Client: The site I want to cover on dodecin, an archaeal protein, spans a helix, several strands and nearby loops. It is rich in acidic side chains, with arginines and hydrophobic residues mixed in. How should a nanobody meet a surface like that?

The target is: MTFVKIIETIGSSPQNWEDAVQNAVEEATQLPIFKSKSKITGVNIKNFDVEVEDNRVTRFLCRVEILLE

The starting nanobody is: QVQLQESGGGLVQPGGSLRLSCAASGSIEGMNEDGWYRQDPGKGRELVALIYRLGTTFYAGSVKGRFTISRDNAKNTVYLEMSSLKPEDTAVYYCNAAGYRLPYGRDEFWGQGTQVTVSS

Structure prediction before any mutation:
């Protein structure tokens, strides 16, 4: 019997959303709820966003739900 | 609260090298992006380089191949090694530590800046 836990986090990158997603997953592994035995079983993308300064995109952002066993 | 302290700026001849340091103190929990920015008088702040917690880096096109960002986790210190310096690299350099918090928001902290001058 496996319990699923959900972590919500935001990743960012100055280059693209693909890197932002990878950074979000890495951020999750730094959280206290992420134990050494934790296993990521899925990642749900909730939002893709950008930050804009002076009418130019400066960061690509993603908000994700990370599913843990 | 995070406090950042830059050091290593100075005057250097074109083609020279400098190493900037940014020492962090206080709580860095939730900070996953460290970076260096620079600013000329009267202009906006320009991103120079970023390093993420697991070591992924990004460089602005104008400095790629000449600058290297790195992090010493034991010392909570971020470095910018600058080589092949040009007069156009003259600026105040600021370090930045940042992270995103839910549901929304960017938390960031800035150092006070260190002057780099590249001149004959």
């Amino acid at each position: 019997m496996t319990f699923v836990k959900i972590i919500e986090t935001i990743g960012s990158s100055p280059q693209n959303w693909e890197d932002a997603v990878q950074n979000a997953v890495e951020e999750a592994t730094q959280l206290p709820i992420f134990k050494s035995k934790s296993k990521i079983t899925g990642v749900n993308i909730k939002n893709f966003d950008v930050e804009v300064e002076d009418n130019r995109v400066t960061r690509f952002l993603c908000r994700v739900e990370i599913l843990l066993e | 609260q995070v406090q950042l302290q830059e050091s290593g700026g100075g005057l250097v001849q074109p083609g020279g090298s400098l190493r900037l340091s940014c020492a962090a103190s206080g709580s860095i929990e939730g900070m996953n992006e460290d970076g260096w920015y620079r600013q000329d008088p009267g202009k906006g702040r320009e991103l120079v380089a970023l390093i993420y917690r697991l070591g992924t880096t990004f460089y602005a096109g104008s400095v790629k191949g000449r600058f290297t960002i790195s992090r010493d986790n034991a010392k909570n210190t971020v470095y910018l090694e600058m080589s092949s310096l040009k007069p156009e690299d003259t600026a105040v350099y600021y370090c930045n530590a940042a992270g995103y918090r839910l549901p929304y928001g960017r938390d960031e902290f800035w150092g006070q800046g260190t002057q780099v001058t590249v001149s004959s």

Consultant: The difficulty is covering the hydrophobic residues without stranding a charge away from water or a partner. All the structures and binding effects here come from computation, not measurement. Numbering runs sequentially along each chain, with no antibody scheme. We compare each mutant with the baseline, the best design so far. That is initially your starting nanobody, which has no reliably predicted position on the target.

Client: What does R106I do, in CDR3?

Consultant: Predicted binding is stronger, and this mutant becomes the baseline. The nanobody now has a credible pose, with its Ile106 against Glu51 and Leu61 on the target's strands. A compact hydrocarbon probably suits the leucine better than a long, charged arginine, though we have no dependable arginine contacts to compare.

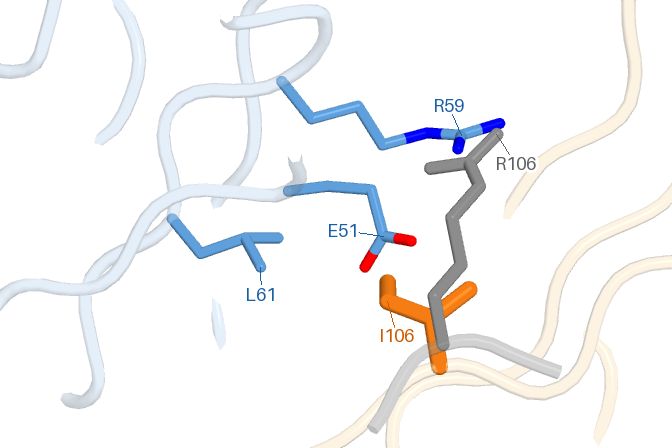
R106I near target Glu51, Arg59 and Leu61, with the old binder laid onto the new pose, the old side chain gray, the new one orange and target residues blue. The close-ups each come from a single predicted structure, whose polar contacts are dashed; some don't hold up in repeat predictions, and the text doesn't count them.

Client: And I106Y at the same position?

Consultant: That is computed to be strongly unfavorable, so Ile106 stays. The model can no longer place the nanobody with confidence. Tyrosine's broad, rigid ring may not fit where isoleucine meets the target's Glu51 and Leu61.

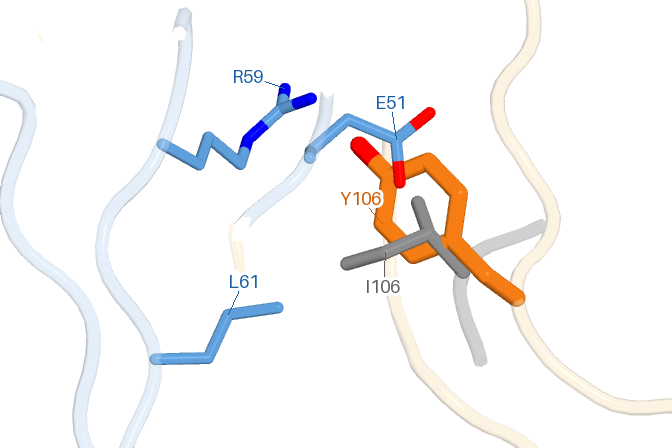
I106Y laid onto the earlier design's pose, beside target Glu51, Arg59 and Leu61.

Client: What about N32H in CDR1 with L54A in CDR2?

Consultant: The pair is computed to be favorable, and both enter the baseline. Binder Asn32 has no persistent contact, while His32 grazes Glu27 on the target's helix. Binder Leu54 lies against Glu27, Gln30 and Leu31, whereas the smaller alanine meets Glu26 and Gln30.

CDR2 gives up backbone hydrogen bonds to Glu27, but its Arg53 forms a salt bridge there and its Thr56 bonds to Glu26. Binder Tyr100 also bonds to target Ser12. Less bulk may let the loop resettle, but neither replacement can take the credit alone.

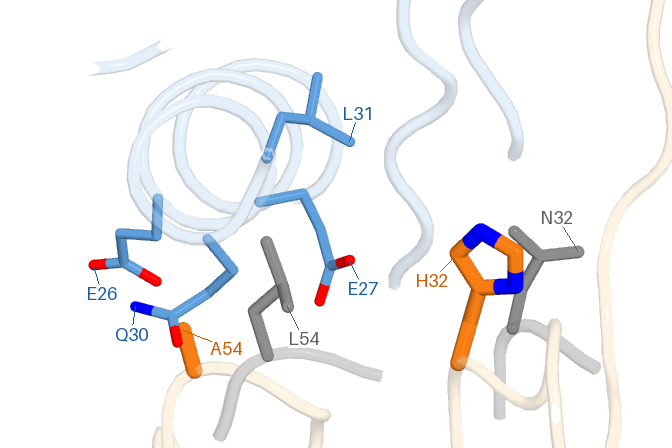
L54A and N32H, with target Glu26, Glu27, Gln30 and Leu31.

Client: How do Y104I and E108Y fare together in CDR3?

Consultant: They give stronger predicted binding, and we keep both. Binder Tyr104 touches only target Asp49, while isoleucine also reaches Asn47, Leu61 and Cys62. Binder Glu108 pairs with target Arg59 but sits near the like-charged Glu53. Tyrosine trades that arrangement for a hydrogen bond and close contact with target Glu51.

Elsewhere, the binder's His32, Glu33 and Tyr37 gain hydrogen bonds to Glu27, Ser12 and Arg59 respectively, while its Tyr100 loses the bond to Ser12. Better fit and less repulsion are both plausible, and this mutant cannot separate them.

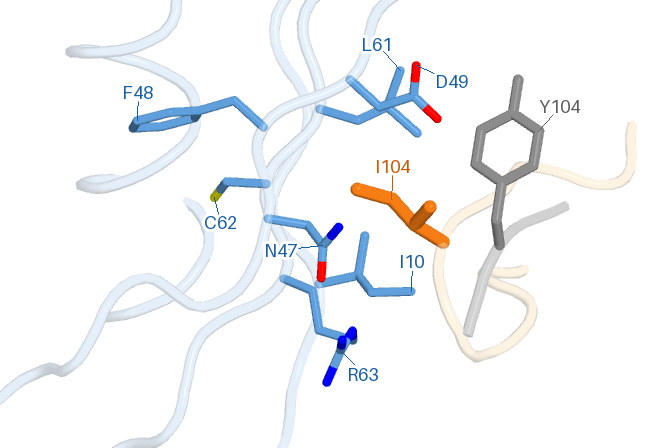
Y104I among target Ile10, Asn47, Phe48, Asp49, Leu61, Cys62 and Arg63.

Client: What happens with A98R in CDR3?

Consultant: Predicted binding is weaker, so alanine remains. Binder Ala98 makes no lasting contact. Arginine reaches a salt bridge with target Glu51, but also presses against the positive Arg59. Meanwhile, binder Ile104 loses Asp49 and Leu61, and His32 loses its bond to Glu27. Repulsion and disturbed packing may outweigh the new ion pair.

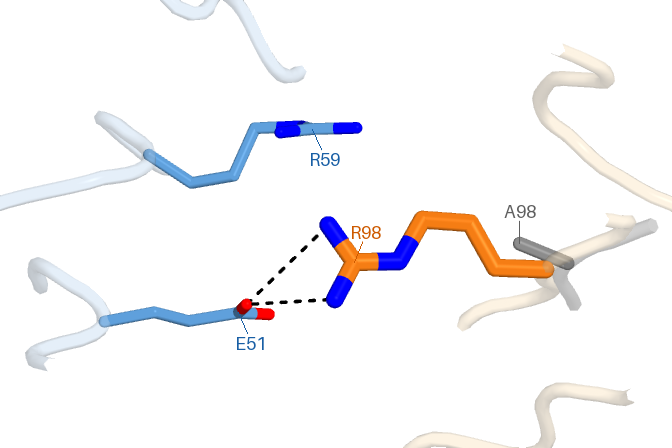
A98R beside target Glu51 and Arg59.

Client: And Y52V in CDR2?

Consultant: It is computed to be highly unfavorable, and we keep the tyrosine. Binder Tyr52 hydrogen-bonds to the backbone of target Ser12 and lies against Ser12 and Asn23, linking strand and helix. With valine, no trustworthy pose emerges, perhaps because it has neither the reach nor the hydroxyl.

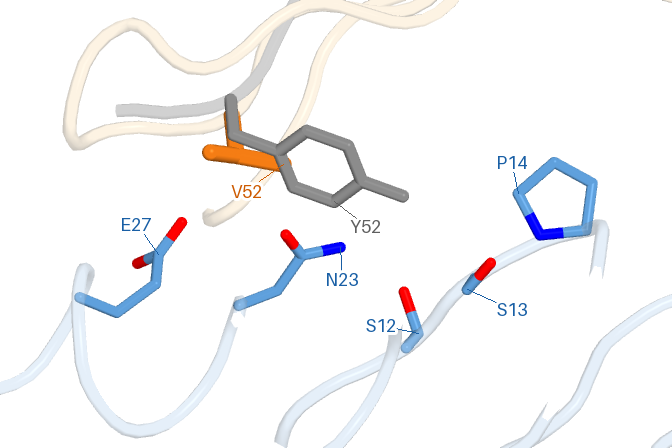
Y52V with target Ser12, Ser13, Pro14, Asn23 and Glu27.

Client: What does Y100F do in CDR3?

Consultant: It makes predicted binding weaker, and the baseline stands. Binder Tyr100 covers target Ile10 and Ser12, while phenylalanine covers Ile10 and Gly11. The binder also loses the His32 bond to Glu27 and the contact between Tyr52 and Ser12. The hydroxyl may help position the ring, even though it has no steady hydrogen bond to the target in this baseline.

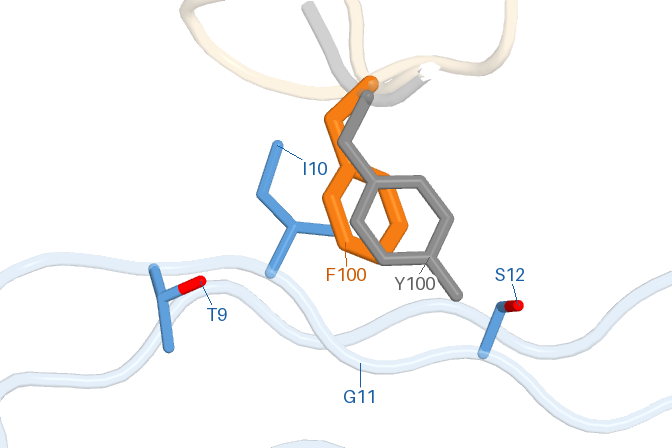
Y100F beside target Thr9, Ile10, Gly11 and Ser12.

Client: How about F58E in CDR2?

Consultant: Predicted binding is much weaker, so it is dropped. Binder Phe58 rests on Pro14 and Gln15 in a target loop. Glutamate keeps only the proline contact and brings its negative charge near target Asp19. Losing the ring and adding repulsion probably both cost something.

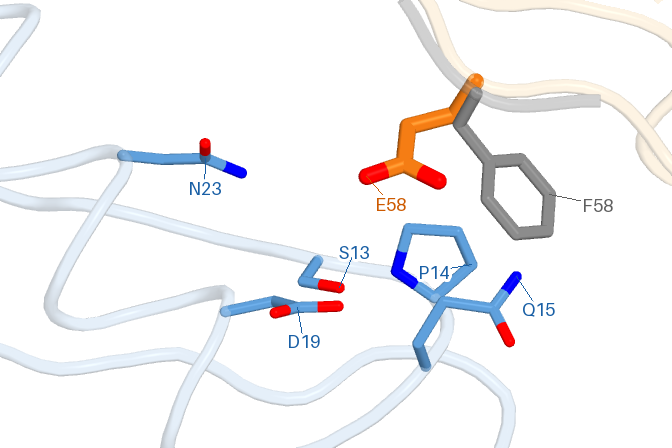
F58E with target Ser13, Pro14, Gln15, Asp19 and Asn23.

Client: And F58L?

Consultant: This is also computed to be strongly unfavorable, and Phe58 stays. Leucine still touches the target's Pro14 and Gln15, so the local contacts hardly explain the size of the loss. Other contacts shift, with binder Tyr52 leaving Ser12 and Leu102 leaving Glu8. Aromatic faces often stack well on proline, and I suspect that hydrophobicity alone is insufficient here.

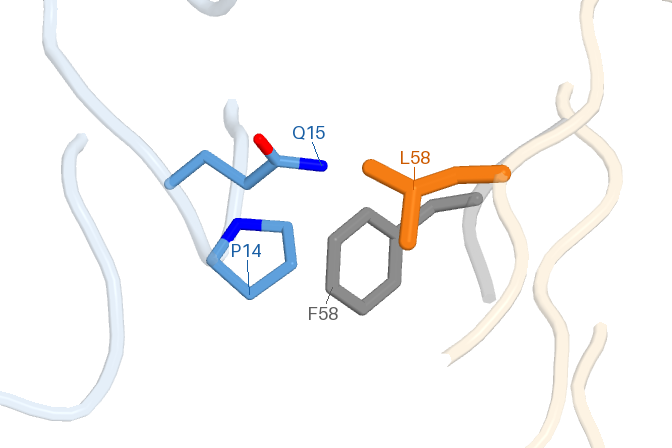
F58L against target Pro14 and Gln15.

Client: What comes of E33D in CDR1?

Consultant: Far weaker predicted binding, so we retain glutamate. Binder Glu33 both hydrogen-bonds to target Ser12 and forms a salt bridge with Arg59. Aspartate, one methylene shorter, manages only the salt bridge. The bonds from binder His32 to Glu27 and from Tyr37 to Arg59 also disappear. Length seems to matter as well as charge.

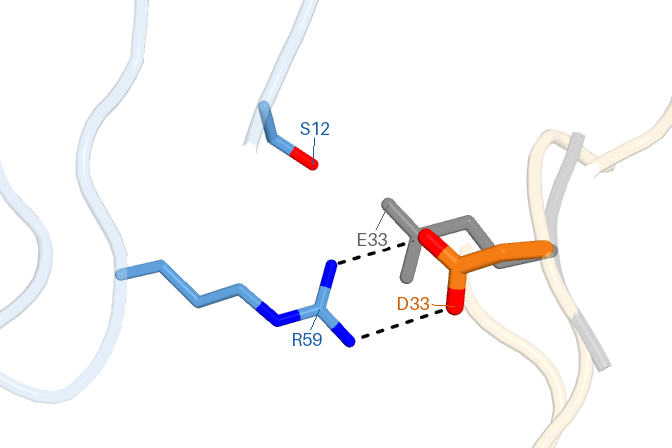
E33D with target Ser12 and Arg59.

Client: What about F58Y?

Consultant: Predicted binding is stronger, making this the new baseline. Tyrosine keeps the aromatic contact with target Pro14 and Gln15, and binder Ile106 gains contact with Arg59. No new hydrogen bond appears for the hydroxyl, so the reason for the gain is unclear.

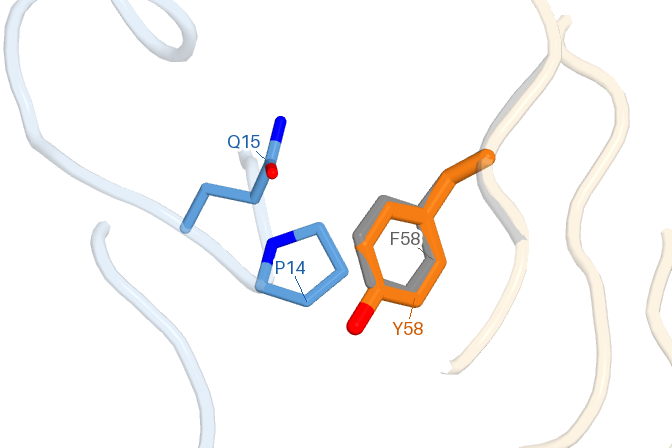
F58Y against target Pro14 and Gln15.

Client: And L102I in CDR3?

Consultant: The replacement is computed to be unfavorable, and leucine stays. Binder Leu102 lies across Glu8 and Ile10 on a target strand, but isoleucine only brushes Ile10. The backbone bonds from binder Arg53 and Ala54 to Glu27 are lost too. Branching closer to the backbone probably gives the wrong shape to cover this strand.

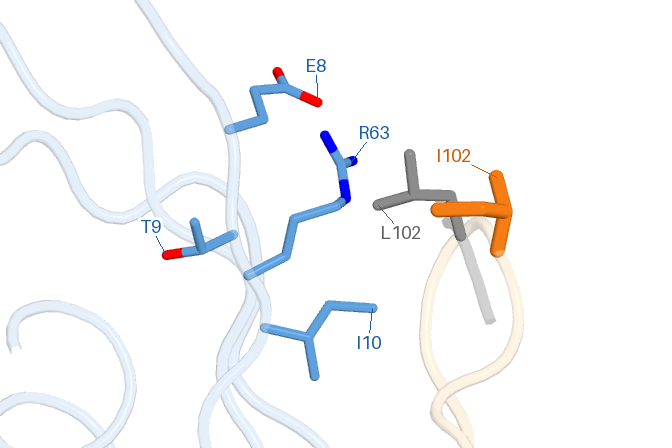
L102I near target Glu8, Thr9, Ile10 and Arg63.

Client: How does G99L with R101Y do, both in CDR3?

Consultant: Predicted binding is about the same, so the baseline holds. Binder position 99 has no regular contact as either residue, and position 101 only skims target Ile10 either way. Around target Glu27, the CDR2 backbone bonds give way to a salt bridge from binder Arg53, with no apparent net benefit.

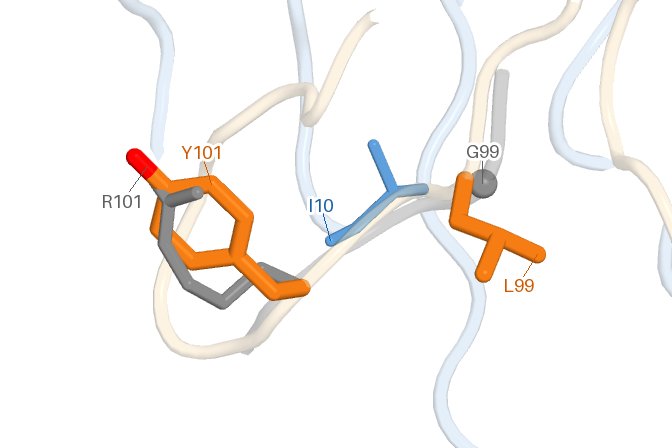
G99L and R101Y, with target Ile10.

Client: What about D34L in CDR1?

Consultant: It is computed to be roughly neutral, and we do not carry it forward. Neither aspartate nor leucine at binder position 34 engages the target consistently, which may be why such a large chemical change matters so little. The same exchange of bonds occurs around target Glu27.

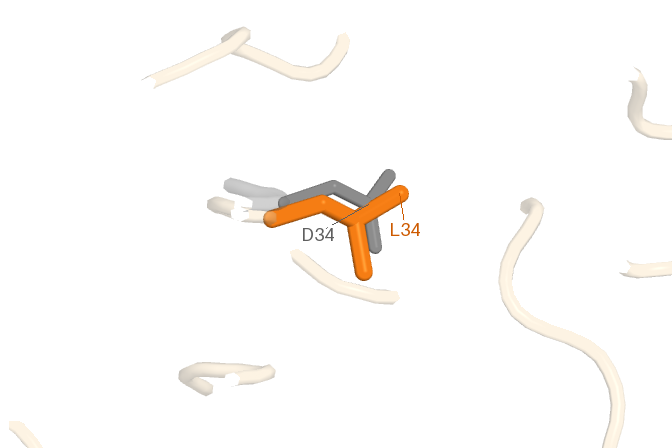
D34L, with no target residue close enough to be drawn.

Client: And T56S in CDR2 together with R101Y?

Consultant: Together they give weaker predicted binding, and neither is kept. Binder Ser56 preserves threonine's hydrogen bond to target Glu26, Tyr101 has only glancing contact with Ile10, as arginine does, and binder Arg53 gains a salt bridge to Glu27. Those contacts do not explain the decline. Threonine's methyl might steady the loop, but this pair does not isolate it.

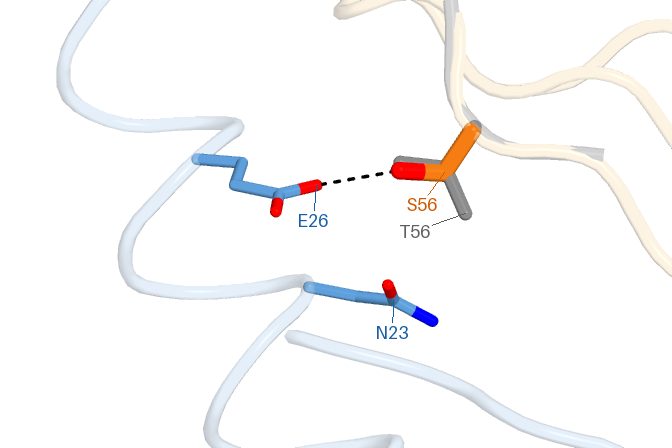
T56S beside target Asn23 and Glu26.

Client: What if A98R accompanies R101Y?

Consultant: That combination is computed to be very unfavorable and is set aside. Unlike alanine, binder Arg98 forms salt bridges with target Glu51 and Glu53, but it again approaches Arg59. Tyr101 stays marginal at target Ile10. The binder's His32, Arg53 and Ala54 lose their hydrogen bonds to Glu27, so gains on the strands may come at the helix's expense.

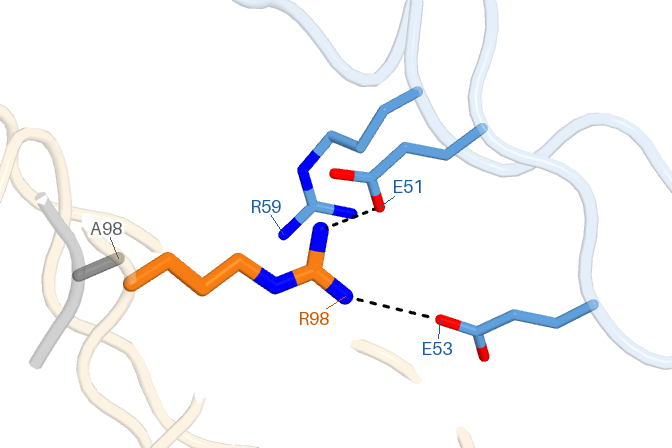
A98R with target Glu51, Glu53 and Arg59.

Client: How does Y58S with Y100H turn out?

Consultant: Predicted binding is far weaker, and both tyrosines stay. In the baseline, one covers target Pro14 and Gln15, and the other Ile10 and Ser12. The mutant has no convincing pose. Smaller, more polar side chains probably cover these patches poorly, though we cannot divide the blame.

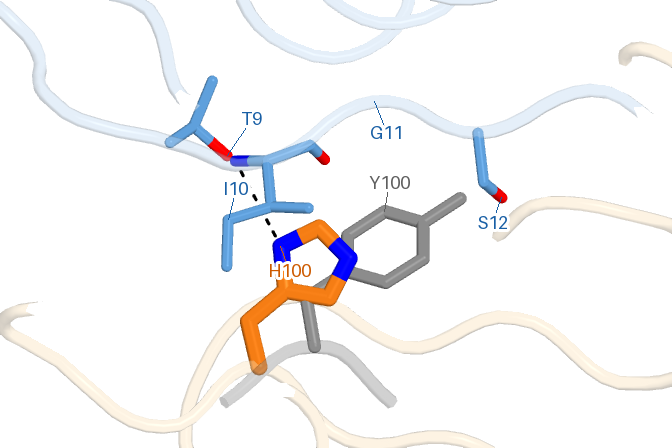
Y100H near target Thr9, Ile10, Gly11 and Ser12.

Client: And A98R alone, on the baseline that now has Tyr58?

Consultant: Here predicted binding is much weaker, so Ala98 remains. Arginine again adds a salt bridge to target Glu51 while crowding Arg59, and the same binder hydrogen bonds to Glu27 vanish. The penalty therefore does not need R101Y. A nearby acid seems too little reason to add a positive charge beside a target arginine.

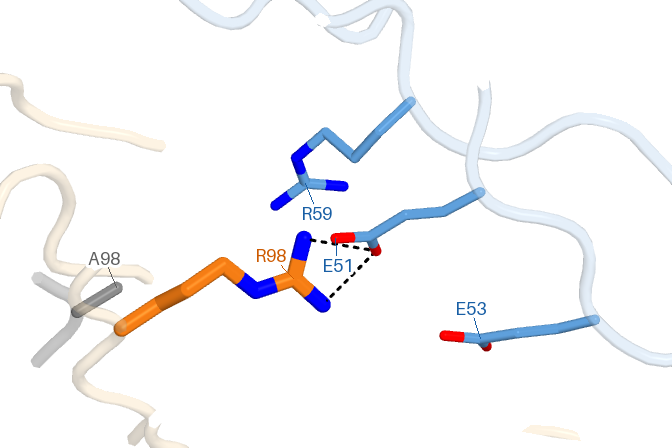
A98R alone, with target Glu51, Glu53 and Arg59.

Client: What does Y100T do?

Consultant: It is computed to be strongly unfavorable, leaving the baseline unchanged. Threonine touches target Ile10 but loses tyrosine's contact with Ser12. Binder His32 shifts toward Gly11 and Ser12, and Ile106 loses Arg59. Given the phenylalanine result, neither a ring nor a small hydroxyl-bearing side chain seems able to stand in for tyrosine.

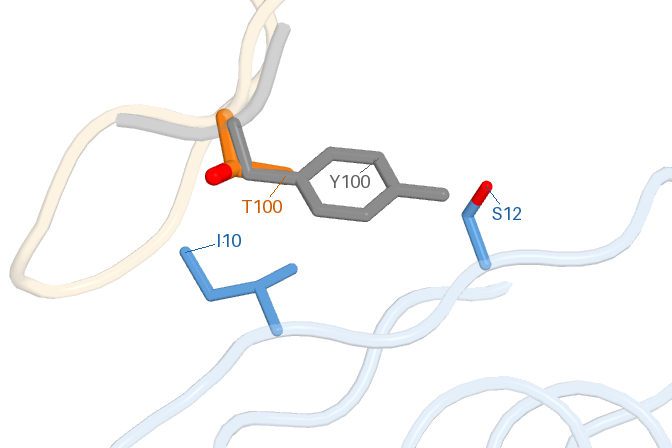
Y100T beside target Ile10 and Ser12.

Client: Which design comes out best overall?

Consultant: The one carrying N32H, L54A, F58Y, Y104I, R106I and E108Y. Its predicted binding is far stronger than the starting nanobody's, and its interface is modelled with confidence.

Its sequence is: QVQLQESGGGLVQPGGSLRLSCAASGSIEGMHEDGWYRQDPGKGRELVALIYRAGTTYYAGSVKGRFTISRDNAKNTVYLEMSSLKPEDTAVYYCNAAGYRLPIGIDYFWGQGTQVTVSS

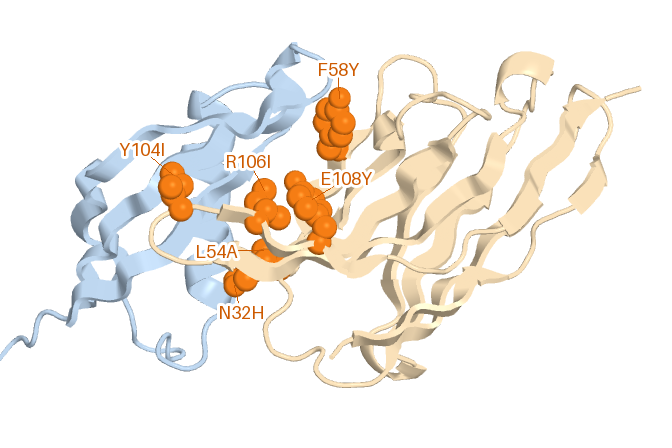
The whole final complex, with the target pale blue, the binder pale orange and the side chains that differ from the start as orange spheres.

Client: So what does this target want from a binder?

Consultant: On the strands, the predictions favor carefully shaped hydrophobic side chains from the binder: Ile106 against Leu61 and Arg59, Leu102 across Glu8 and Ile10, and Ile104, adopted together with Tyr108, around Asn47, Asp49 and Leu61. They favor tyrosine at binder position 52 for the Ser12 backbone, at 58 for the Pro14 loop, and at 100 for Ile10 and Ser12.

Among the polar contacts, they favor a binder glutamate at 33, long enough to reach both Ser12 and Arg59. In the best model, binder Tyr108 bonds to Glu51, while His32, Thr56 and the backbone around a small Ala54 hold the helix's Glu26 and Glu27.

They argue against arginine at binder position 98, an acid or leucine at 58, tyrosine at 106, and shrinking the contact tyrosines. Binder positions 34, 99 and 101 appear to offer little with the replacements tried. Even conservative replacements can weaken predicted binding here, so match reach and shape as well as charge.